# Minibinder mutations against a Bradyrhizobium serine protease

The starting design was a 64-residue minibinder with three helices, set against a serine protease from Bradyrhizobium. All structures and binding effects here were computed, and none was measured.

Target: MTEVDAFSLTTVPVEQLANGTPMNNATAFVWKHGAQHYLITNWHVVTGKNAYTNKQETPAAPDSLRCLFNVRVGDFGKQQWDIRIRDDNHNPLWLIRPSMARSVDVVAIPIPMTGNEPVMNMYPINALLSKPLKTKIGMDVFILGYPFGSAPPAFPVWKRGSIASEPDLVRMTTGHYLVDTASRPGMSGAPVILRDWTNNYVEGSMRAFNDQPATNFLGVYSGRMRAASDEAQIGLVWHASFIEEIIVGNKRDE

Starting design: SISYRELYRRLRRRARRRARRDGRRISDLLIYSAFIVFLFFVGGDDDNVDEEIDLFLKNFFGLK

Predicted structure:
């Protein structure tokens, strides 16, 4: 039987659309809270804007994301579904951080599952986590995304990196990790996981393999860089806890 | 081109001034972490750096 890593199935390749016209490619992933599934991605993906300069980076503001969702088990089939992110009055349908919203480049988009949509196989990343690994500087990470855009069968590229800043300081400050990795535009919004095939710490205890590598969820990658000539091969990863903060806060943008 | 050290000094000075005006306290650790975000998303250049810093501080922190 052909096997695909469960974390690969959590990702969704997306294209920004304005009035049906594709613009840039990016990455999203699925999160579940209660009965509702959400697409998680960057704020700059849903807006086409730079949060700090207000510059519109895309030719028009996106009104939909063209997504390739999983629709079958075993065959790993994909189906295109265009998800609206603005209503008929052009108001955002995505949720933002309740306070200092522009300080975090993460949004949650409720996925409408009302029976008018194709049958989907949703693979929420938070359904795959049992216990968090202790996060330590220098640990290997993987950014799971679509740097070249996508067409079926649309499996993500696992781009390697390492934790490059002190993890315990993240929530005390701006809530981002630095990771040592090369930036790629299509990786914006990708989930970042820790994956270790050796000994690992799980809540302060060392653990050997039990036929499975140790895997944990770190956060959401921001794939945009502004300092063109001073690229340090450093990426930003927004702490995983922002996702539930955004969802529970239930605050729409604007 | 302005050095990262000078860019940080300008950002920190403006952040502290604006935070004081708004009655907020923002630690040096938080300012430095925000400076990293500024470098990543804004970058700055000599012609517009002070305007870019002001806009960043407004959007990121909500400072006047």
């Amino acid at each position: 039987m052909t096997e695909v890593d469960a974390f690969s199935l959590t990702t969704v390749p997306v294209e920004q659309l304005a009035n049906g016209t594709p613009m840039n490619n990016a990455t999203a992933f699925v999160w579940k809270h209660g009965a509702q599934h959400y697409l998680i991605t960057n704020w700059h993906v849903v807006t086409g804007k730079n949060a700090y300069t207000n510059k519109q980076e895309t030719p028009a503001a996106p009104d939909s994301l063209r997504c390739l969702f999983n629709v079958r088990v075993g065959d790993f089939g994909k189906q295109q579904w265009d998800i609206r992110i603005r209503d008929d009055n052009h108001n955002p349908l995505w949720l933002i951080r309740p306070s200092m919203a522009r300080s975090v480049d993460v949004v949650a988009i409720p996925i409408p599952m009302t029976g008018n949509e194709p049958v989907m196989n949703m693979y929420p990343i938070n359904a795959l986590l049992s216990k968090p690994l202790k996060t330590k500087i220098g640990m290997d990470v993987f950014i799971l995304g679509y740097p070249f855009g996508s067409a079926p069968p649309a499996f993500p590229v696992w781009k390697r990196g390492s934790i490059a800043s002190e993890p315990d300081l993240v929530r005390m400050t701006t809530g981002h990790y630095l990771v040592d990795t090369a930036s790629r535009p299509g990786m914006s919004g990708a989930p970042v996981i820790l994956r270790d095939w050796t000994n690992n710490y799980v809540e302060g205890s060392m653990r050997a393999f039990n036929d499975q590598p140790a895997t944990n969820f770190l956060g959401v990658y921001s794939g945009r860089m502004r300092a063109a000539s001073d690229e340090a091969q450093i990426g930003l990863v927004w702490h995983a806890s922002f996702i539930e903060e955004i969802i529970v806060g239930n605050k729409r943008d604007e | 081109s302005i050095s990262y050290r000078e860019l940080y000094r300008r950002l920190r000075r403006r952040a502290r001034r604006r935070a004081r005006r708004d009655g907020r306290r923002i630690s040096d650790l938080l300012i430095y972490s925000a400076f990293i975000v500024f470098l990543f998303f804004v970058g700055g250049d000599d012609d517009n750096v002070d305007e870019e810093i002001d806009l960043f501080l407004k959007n990121f922190f909500g400072l006047k």

Helix 2 supplied most of the interface. Its L29, L30 and S33 lay against target T173 and T174, while F40 and F41 reached the target around R224, L236 and W238. On helix 3, F56, N59 and F60 gathered around target Y52.

Mutations always refer to the binder. Each candidate was built from, and compared with, the best design so far, called the reference.

## 1. S33G+A34F+F60I

The sequence containing S33G+A34F+F60I was predicted to bind much more loosely. Glycine gave up the hydrogen bond from S33 to target T174, and I60 kept target Y52 and S103 but no longer reached T174. F34 gained contact with target M100 and T174, apparently without compensating. Glycine may also have weakened helix 2.

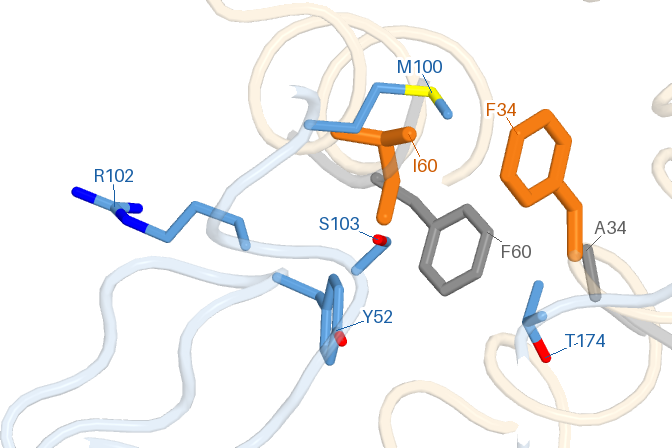
F60I and A34F near target Y52, M100, S103 and T174, with old side chains gray, new ones orange and target residues blue. Only one of the repeated predictions is pictured each time, with dashes for its possible hydrogen bonds; a bond that most other predictions lack is treated as absent in the text.

## 2. D22N+L30K+F60K

The modelled outcome of D22N+L30K+F60K for target engagement was a large loss. Position 22 had no lasting contact in either form. K30 held target T173 but let go of T174, and binder N59 lost its hydrogen bond to target N54. K60 kept the phenylalanine's partners and added a hydrogen bond to the backbone of target S103, so its contacts did not explain the loss.

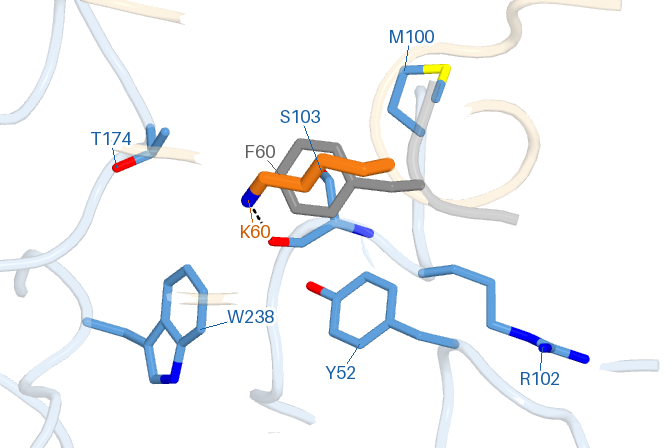
F60K beside target Y52, S103 and T174.

## 3. L39Q+L55F+N59D

Relative to the reference, L39Q+L55F+N59D seemed to strongly disfavor the predicted complex, and no reliable placement emerged. In the reference, L39 only grazed target R226 and L55 rested on target T53. N59 hydrogen-bonded to target N54 and the backbone of A51 and Y52. Aspartate lacks asparagine's side-chain hydrogen-bond donor, which may have broken that network.

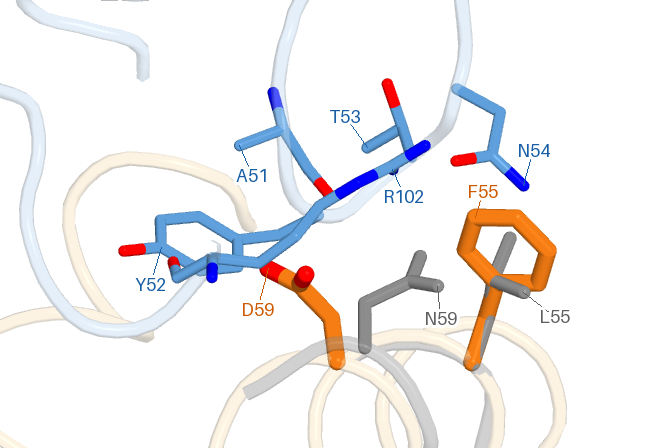
N59D and L55F, overlaid on the reference pose, near target A51, Y52, T53 and N54.

## 4. V42W+F60H

With V42W+F60H, predicted binding suffered badly, leaving the binder's position uncertain. V42 had touched target T53, where tryptophan may have been too bulky. Histidine put a smaller, more polar ring where F60 had met target Y52, S103 and T174. Either change could have been responsible.

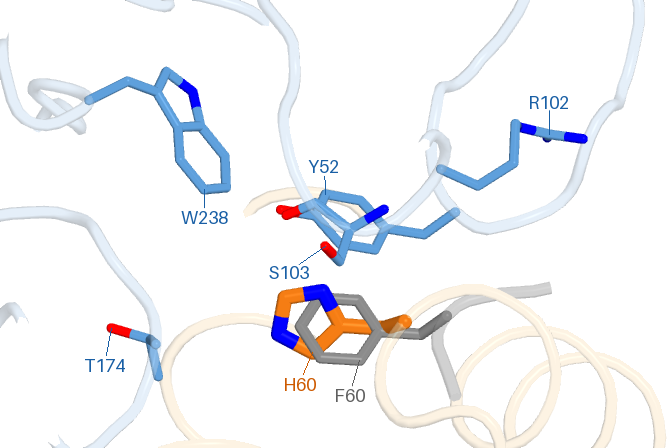
F60H with target Y52, S103 and T174.

## 5. Y4R+N59D

The candidate carrying Y4R+N59D was computed to bind far less tightly and had no dependable pose. Y4 had merely brushed target D230, whereas N59 had made several hydrogen bonds. This second loss involving D59 suggested that a carboxylate suited the target's A51–N54 loop poorly.

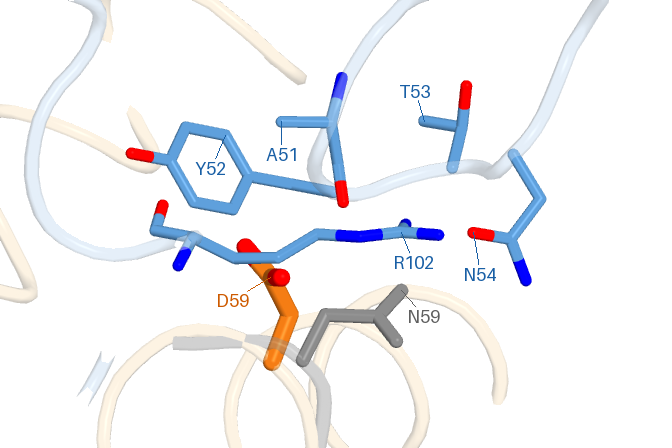
N59D, superimposed on the reference pose, beside target A51, Y52 and N54.

## 6. Y4R+L30V+L39R

For Y4R+L30V+L39R, the predicted result was an improvement in engagement. R39 formed a salt bridge with target E231, which R4 touched only lightly. The smaller V30 retained target T173 and released T174. Since R4 was tolerated here, N59D became the likelier cause of candidate 5's loss. All three mutations were carried forward in the new reference.

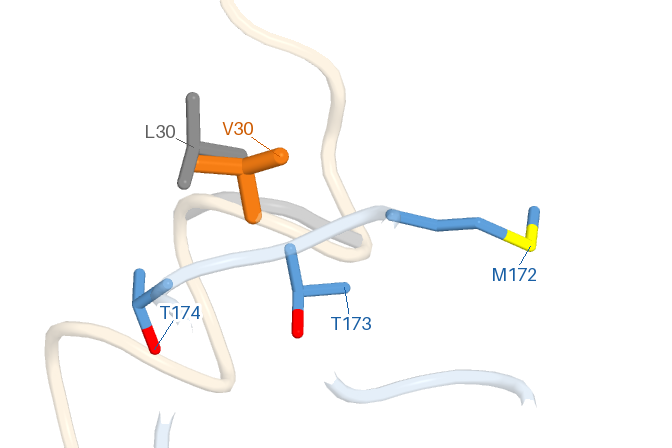
L30V next to target M172, T173 and T174.

## 7. R4Y+R39L

Against the new reference, R4Y+R39L appeared to leave predicted complex formation about the same. Both restored residues lacked stable target contacts, and the salt bridge to target E231 disappeared. This candidate differed from the start only by L30V, so valine probably supplied most of the preceding gain, though its contacts did not show why. The reference kept both arginines.

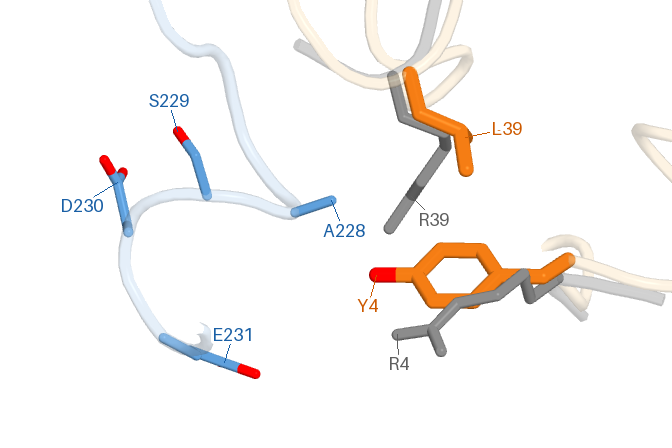
R39L and R4Y near target D230 and E231.

## 8. S33W+D46Q

Under S33W+D46Q, modelled binding fell sharply. W33 leaned on target H176 and gave up serine's hydrogen bond to T174. Binder V30 and I36 lost target T173 and L178 respectively, suggesting that the large ring displaced helix 2. In the binder's loop, Q46 made only glancing contact with target R226, where D46 had formed a salt bridge.

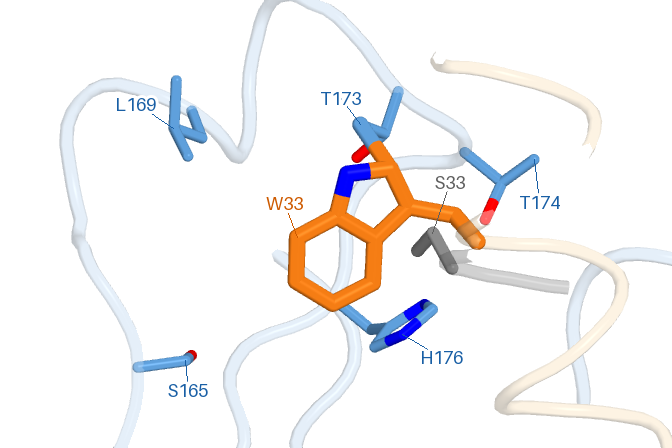
S33W among target T173, T174 and H176.

## 9. F40Y+F60K+F61L

The sequence with F40Y+F60K+F61L was expected to bind about as tightly as the reference. Y40 added hydrogen bonds to the backbone of target S222 and L236, and K60 to that of S103 and T174. Position 61 still just skimmed target M100, while binder N59 lost its bond to target N54.

The extra hydrogen bonds brought no net gain, perhaps because burying polar groups has a cost. Lysine was evidently tolerable at position 60 in this combination, but the reference stayed.

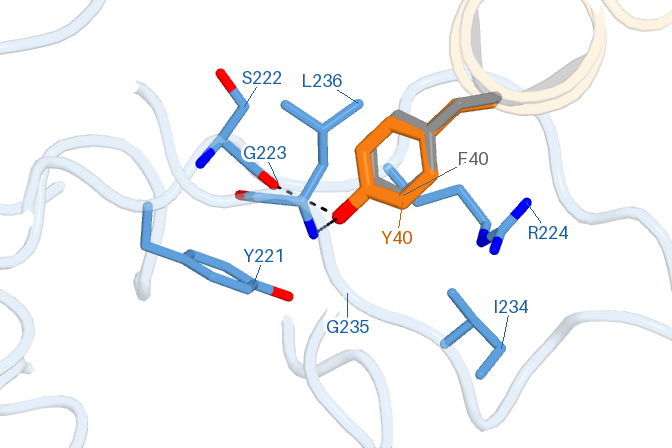
F40Y beside target S222, R224, G235 and L236.

## 10. I36Q+D46N

The computed effect of I36Q+D46N on engagement was a gain. Q36 preserved isoleucine's contact with target L178 and added a hydrogen bond to H176, plausibly suiting a site with both nonpolar and polar partners. Binder S33 gained a hydrogen bond to target T173.

N46 gave up the salt bridge to target R226, so that bridge seemed dispensable, which pointed to W33 as the problem in candidate 8. Neither mutation was tested alone, and both entered the reference.

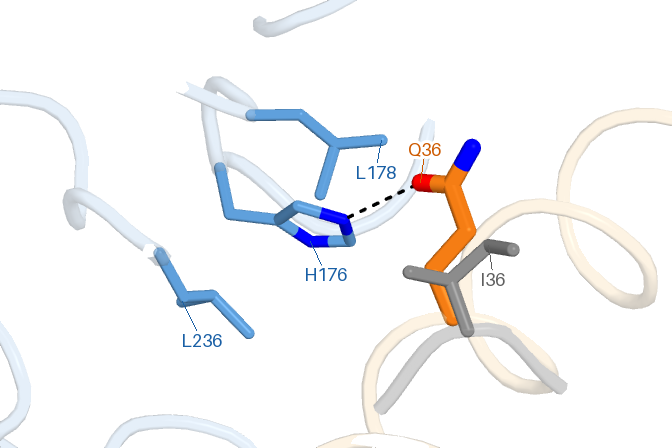
I36Q with target H176 and L178.

## 11. V37I+V42L+L55P

Compared with that reference, V37I+V42L+L55P seemed to weigh heavily against complex formation, with no credible binding mode predicted. V37 had fitted against target Y52 and W238, while V42 and L55 both met target T53. The larger replacements for valine may have crowded these sites, and proline probably disturbed helix 3.

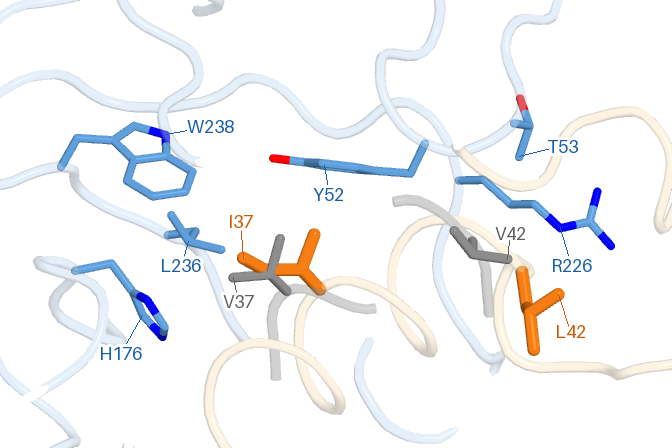
V37I and V42L, placed on the reference pose, near target Y52, T53, R226 and W238.

## 12. R4I+Q36L+L55A

With R4I+Q36L+L55A, predicted binding worsened greatly. L36 could not hydrogen-bond to target H176 and scarcely reached L178. A55 no longer covered target T53, and binder N59 lost its backbone partner, target A51. The salt bridges to target E231, by then made by both R4 and R39, vanished too. Given candidate 7, positions 36 and 55 were the stronger suspects.

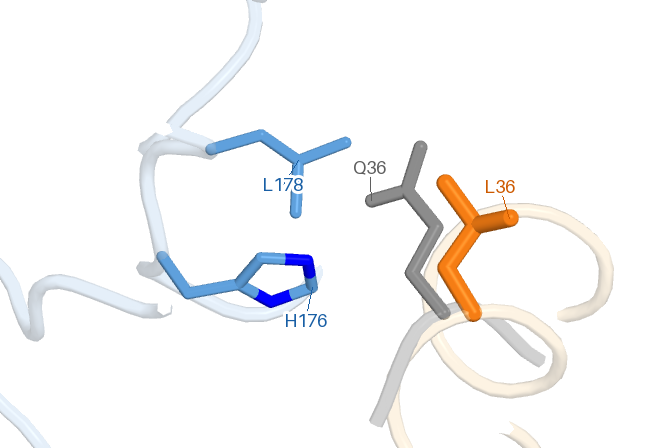
Q36L next to target H176 and L178.

## 13. R24F+N59Y

The design containing R24F+N59Y was predicted to bind far more weakly and could not be placed with confidence. R24, in a binder loop, had had only marginal contact with target M100. The likelier trouble was tyrosine, whose ring could hardly reproduce the short-range hydrogen bonds from N59 to target A51, Y52 and N54.

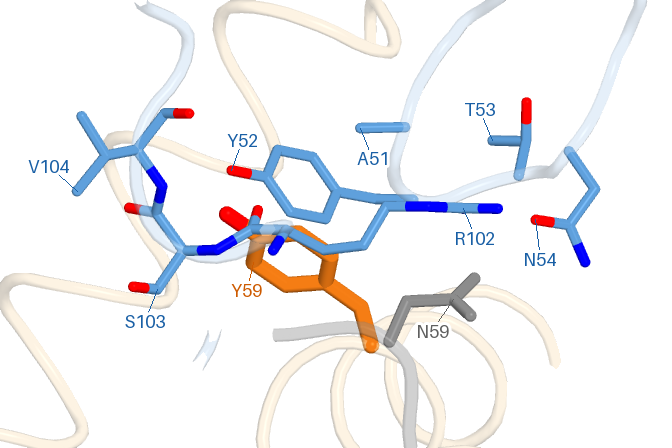
N59Y, laid over the reference pose, beside target A51, Y52 and N54.

## 14. Q36I+F60L

The predicted consequence of Q36I+F60L was a steep loss of engagement, with the pose unresolved. Isoleucine could not form the hydrogen bond from Q36 to target H176, but earlier references had docked with I36. That cast suspicion on L60, which may have covered target Y52, S103 and T174 less well than phenylalanine.

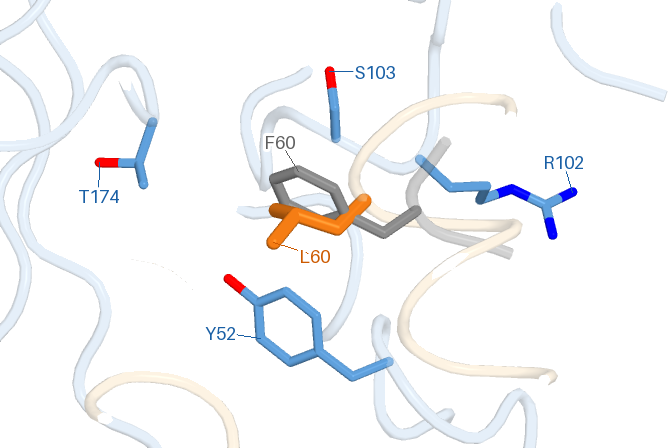
F60L near target Y52, S103 and T174.

## 15. F41M+N59I

Relative to the reference, F41M+N59I appeared to strongly disfavor the modelled complex, and no trustworthy arrangement was found. F41 had sat against target Y52, D105 and M225, with its backbone hydrogen-bonded to N50. Flexible methionine may have filled that space poorly, while isoleucine removed the hydrogen-bonding amide at position 59.

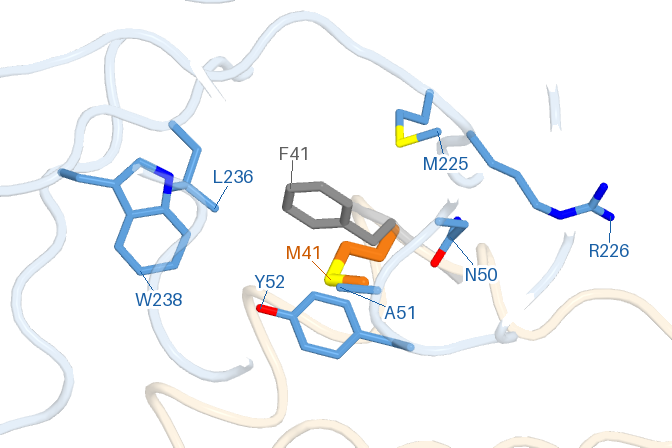
F41M, overlaid on the reference pose, among target N50, Y52 and M225.

## 16. V37I+F41R

For V37I+F41R, computed binding dropped severely, without a well-defined pose. Both original residues had touched target Y52. Arginine might have paired with target D105, but it also brought charge into a site previously filled by a nonpolar ring. As in candidate 11, the extra carbon of I37 may have crowded target Y52 and W238.

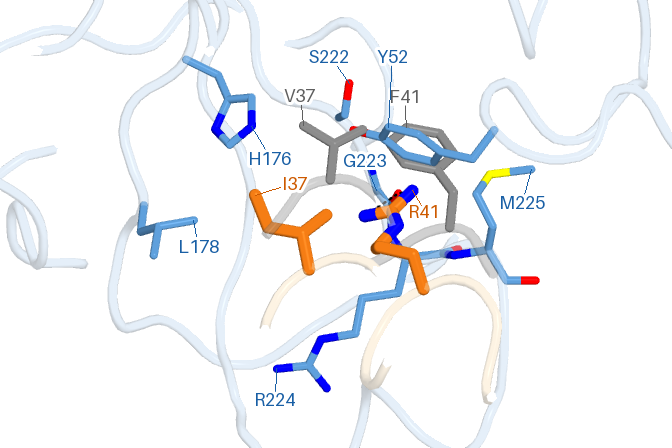
F41R and V37I near target Y52, H176, R224 and M225.

## 17. S33Q+V37M

The sequence bearing S33Q+V37M was expected to bind much more loosely, and its placement was unreliable. S33 had hydrogen-bonded to target T173 and T174, and V37, one helical turn along, had met target Y52 and W238. Both replacements were longer and may have pushed helix 2 away from the target.

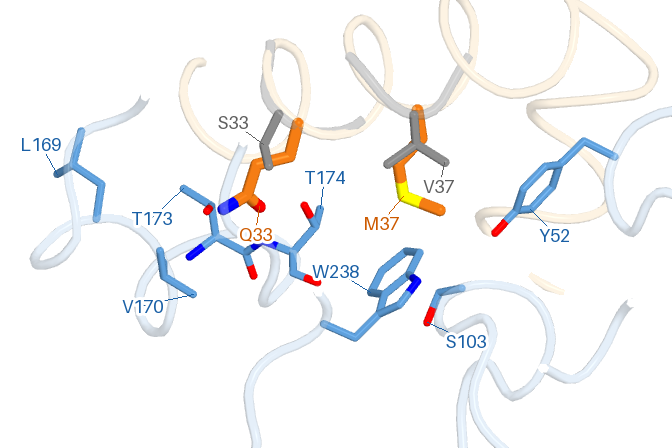
V37M and S33Q, superimposed on the reference pose, near target Y52, T173, T174 and W238.

## Final design and what the predictions favor

Candidate 10 was the best overall, carrying Y4R+L30V+I36Q+L39R+D46N. It was predicted to bind better than the start, with a confidently modelled interface.

Final design: SISRRELYRRLRRRARRRARRDGRRISDLVIYSAFQVFRFFVGGDNDNVDEEIDLFLKNFFGLK

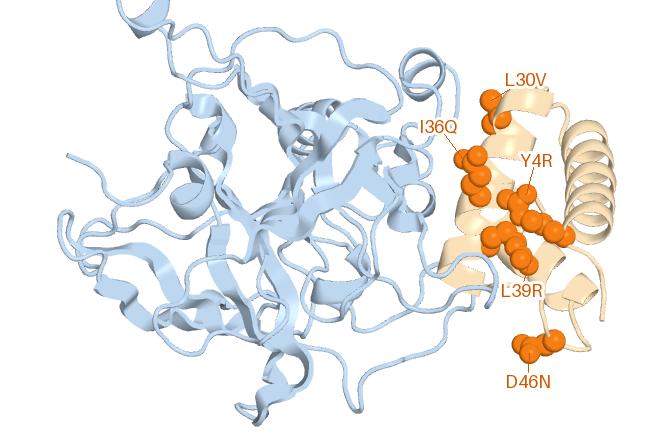
The whole final complex, with the target pale blue, the binder pale orange and side chains that differ from the start as orange spheres.

On helix 2, the predictions favored compact side chains: valine at 30 against target T173, serine at 33 bonding to T173 and T174, and valine at 37 against Y52 and W238. Glutamine at 36 served both target H176 and L178. Position 40 accepted phenylalanine or tyrosine along target S222–R224, G235 and L236, and phenylalanine remained the choice at 41.

Around target Y52 and T53, the favored binder residues were V42, L55, F56, F60 and especially the hydrogen-bonding N59. Every candidate replacing N59 lost its pose. Position 60 tolerated lysine in one combination, while isoleucine, histidine and leucine appeared only in large predicted losses. Salt bridges to target E231 and R226 seemed optional.

Because mutations always came in groups, individual preferences remained inferences. On that footing, the predictions argued against glycine or bulk at 33, enlarging 37 or 42, losing the ring at 41, and replacing L55 or N59.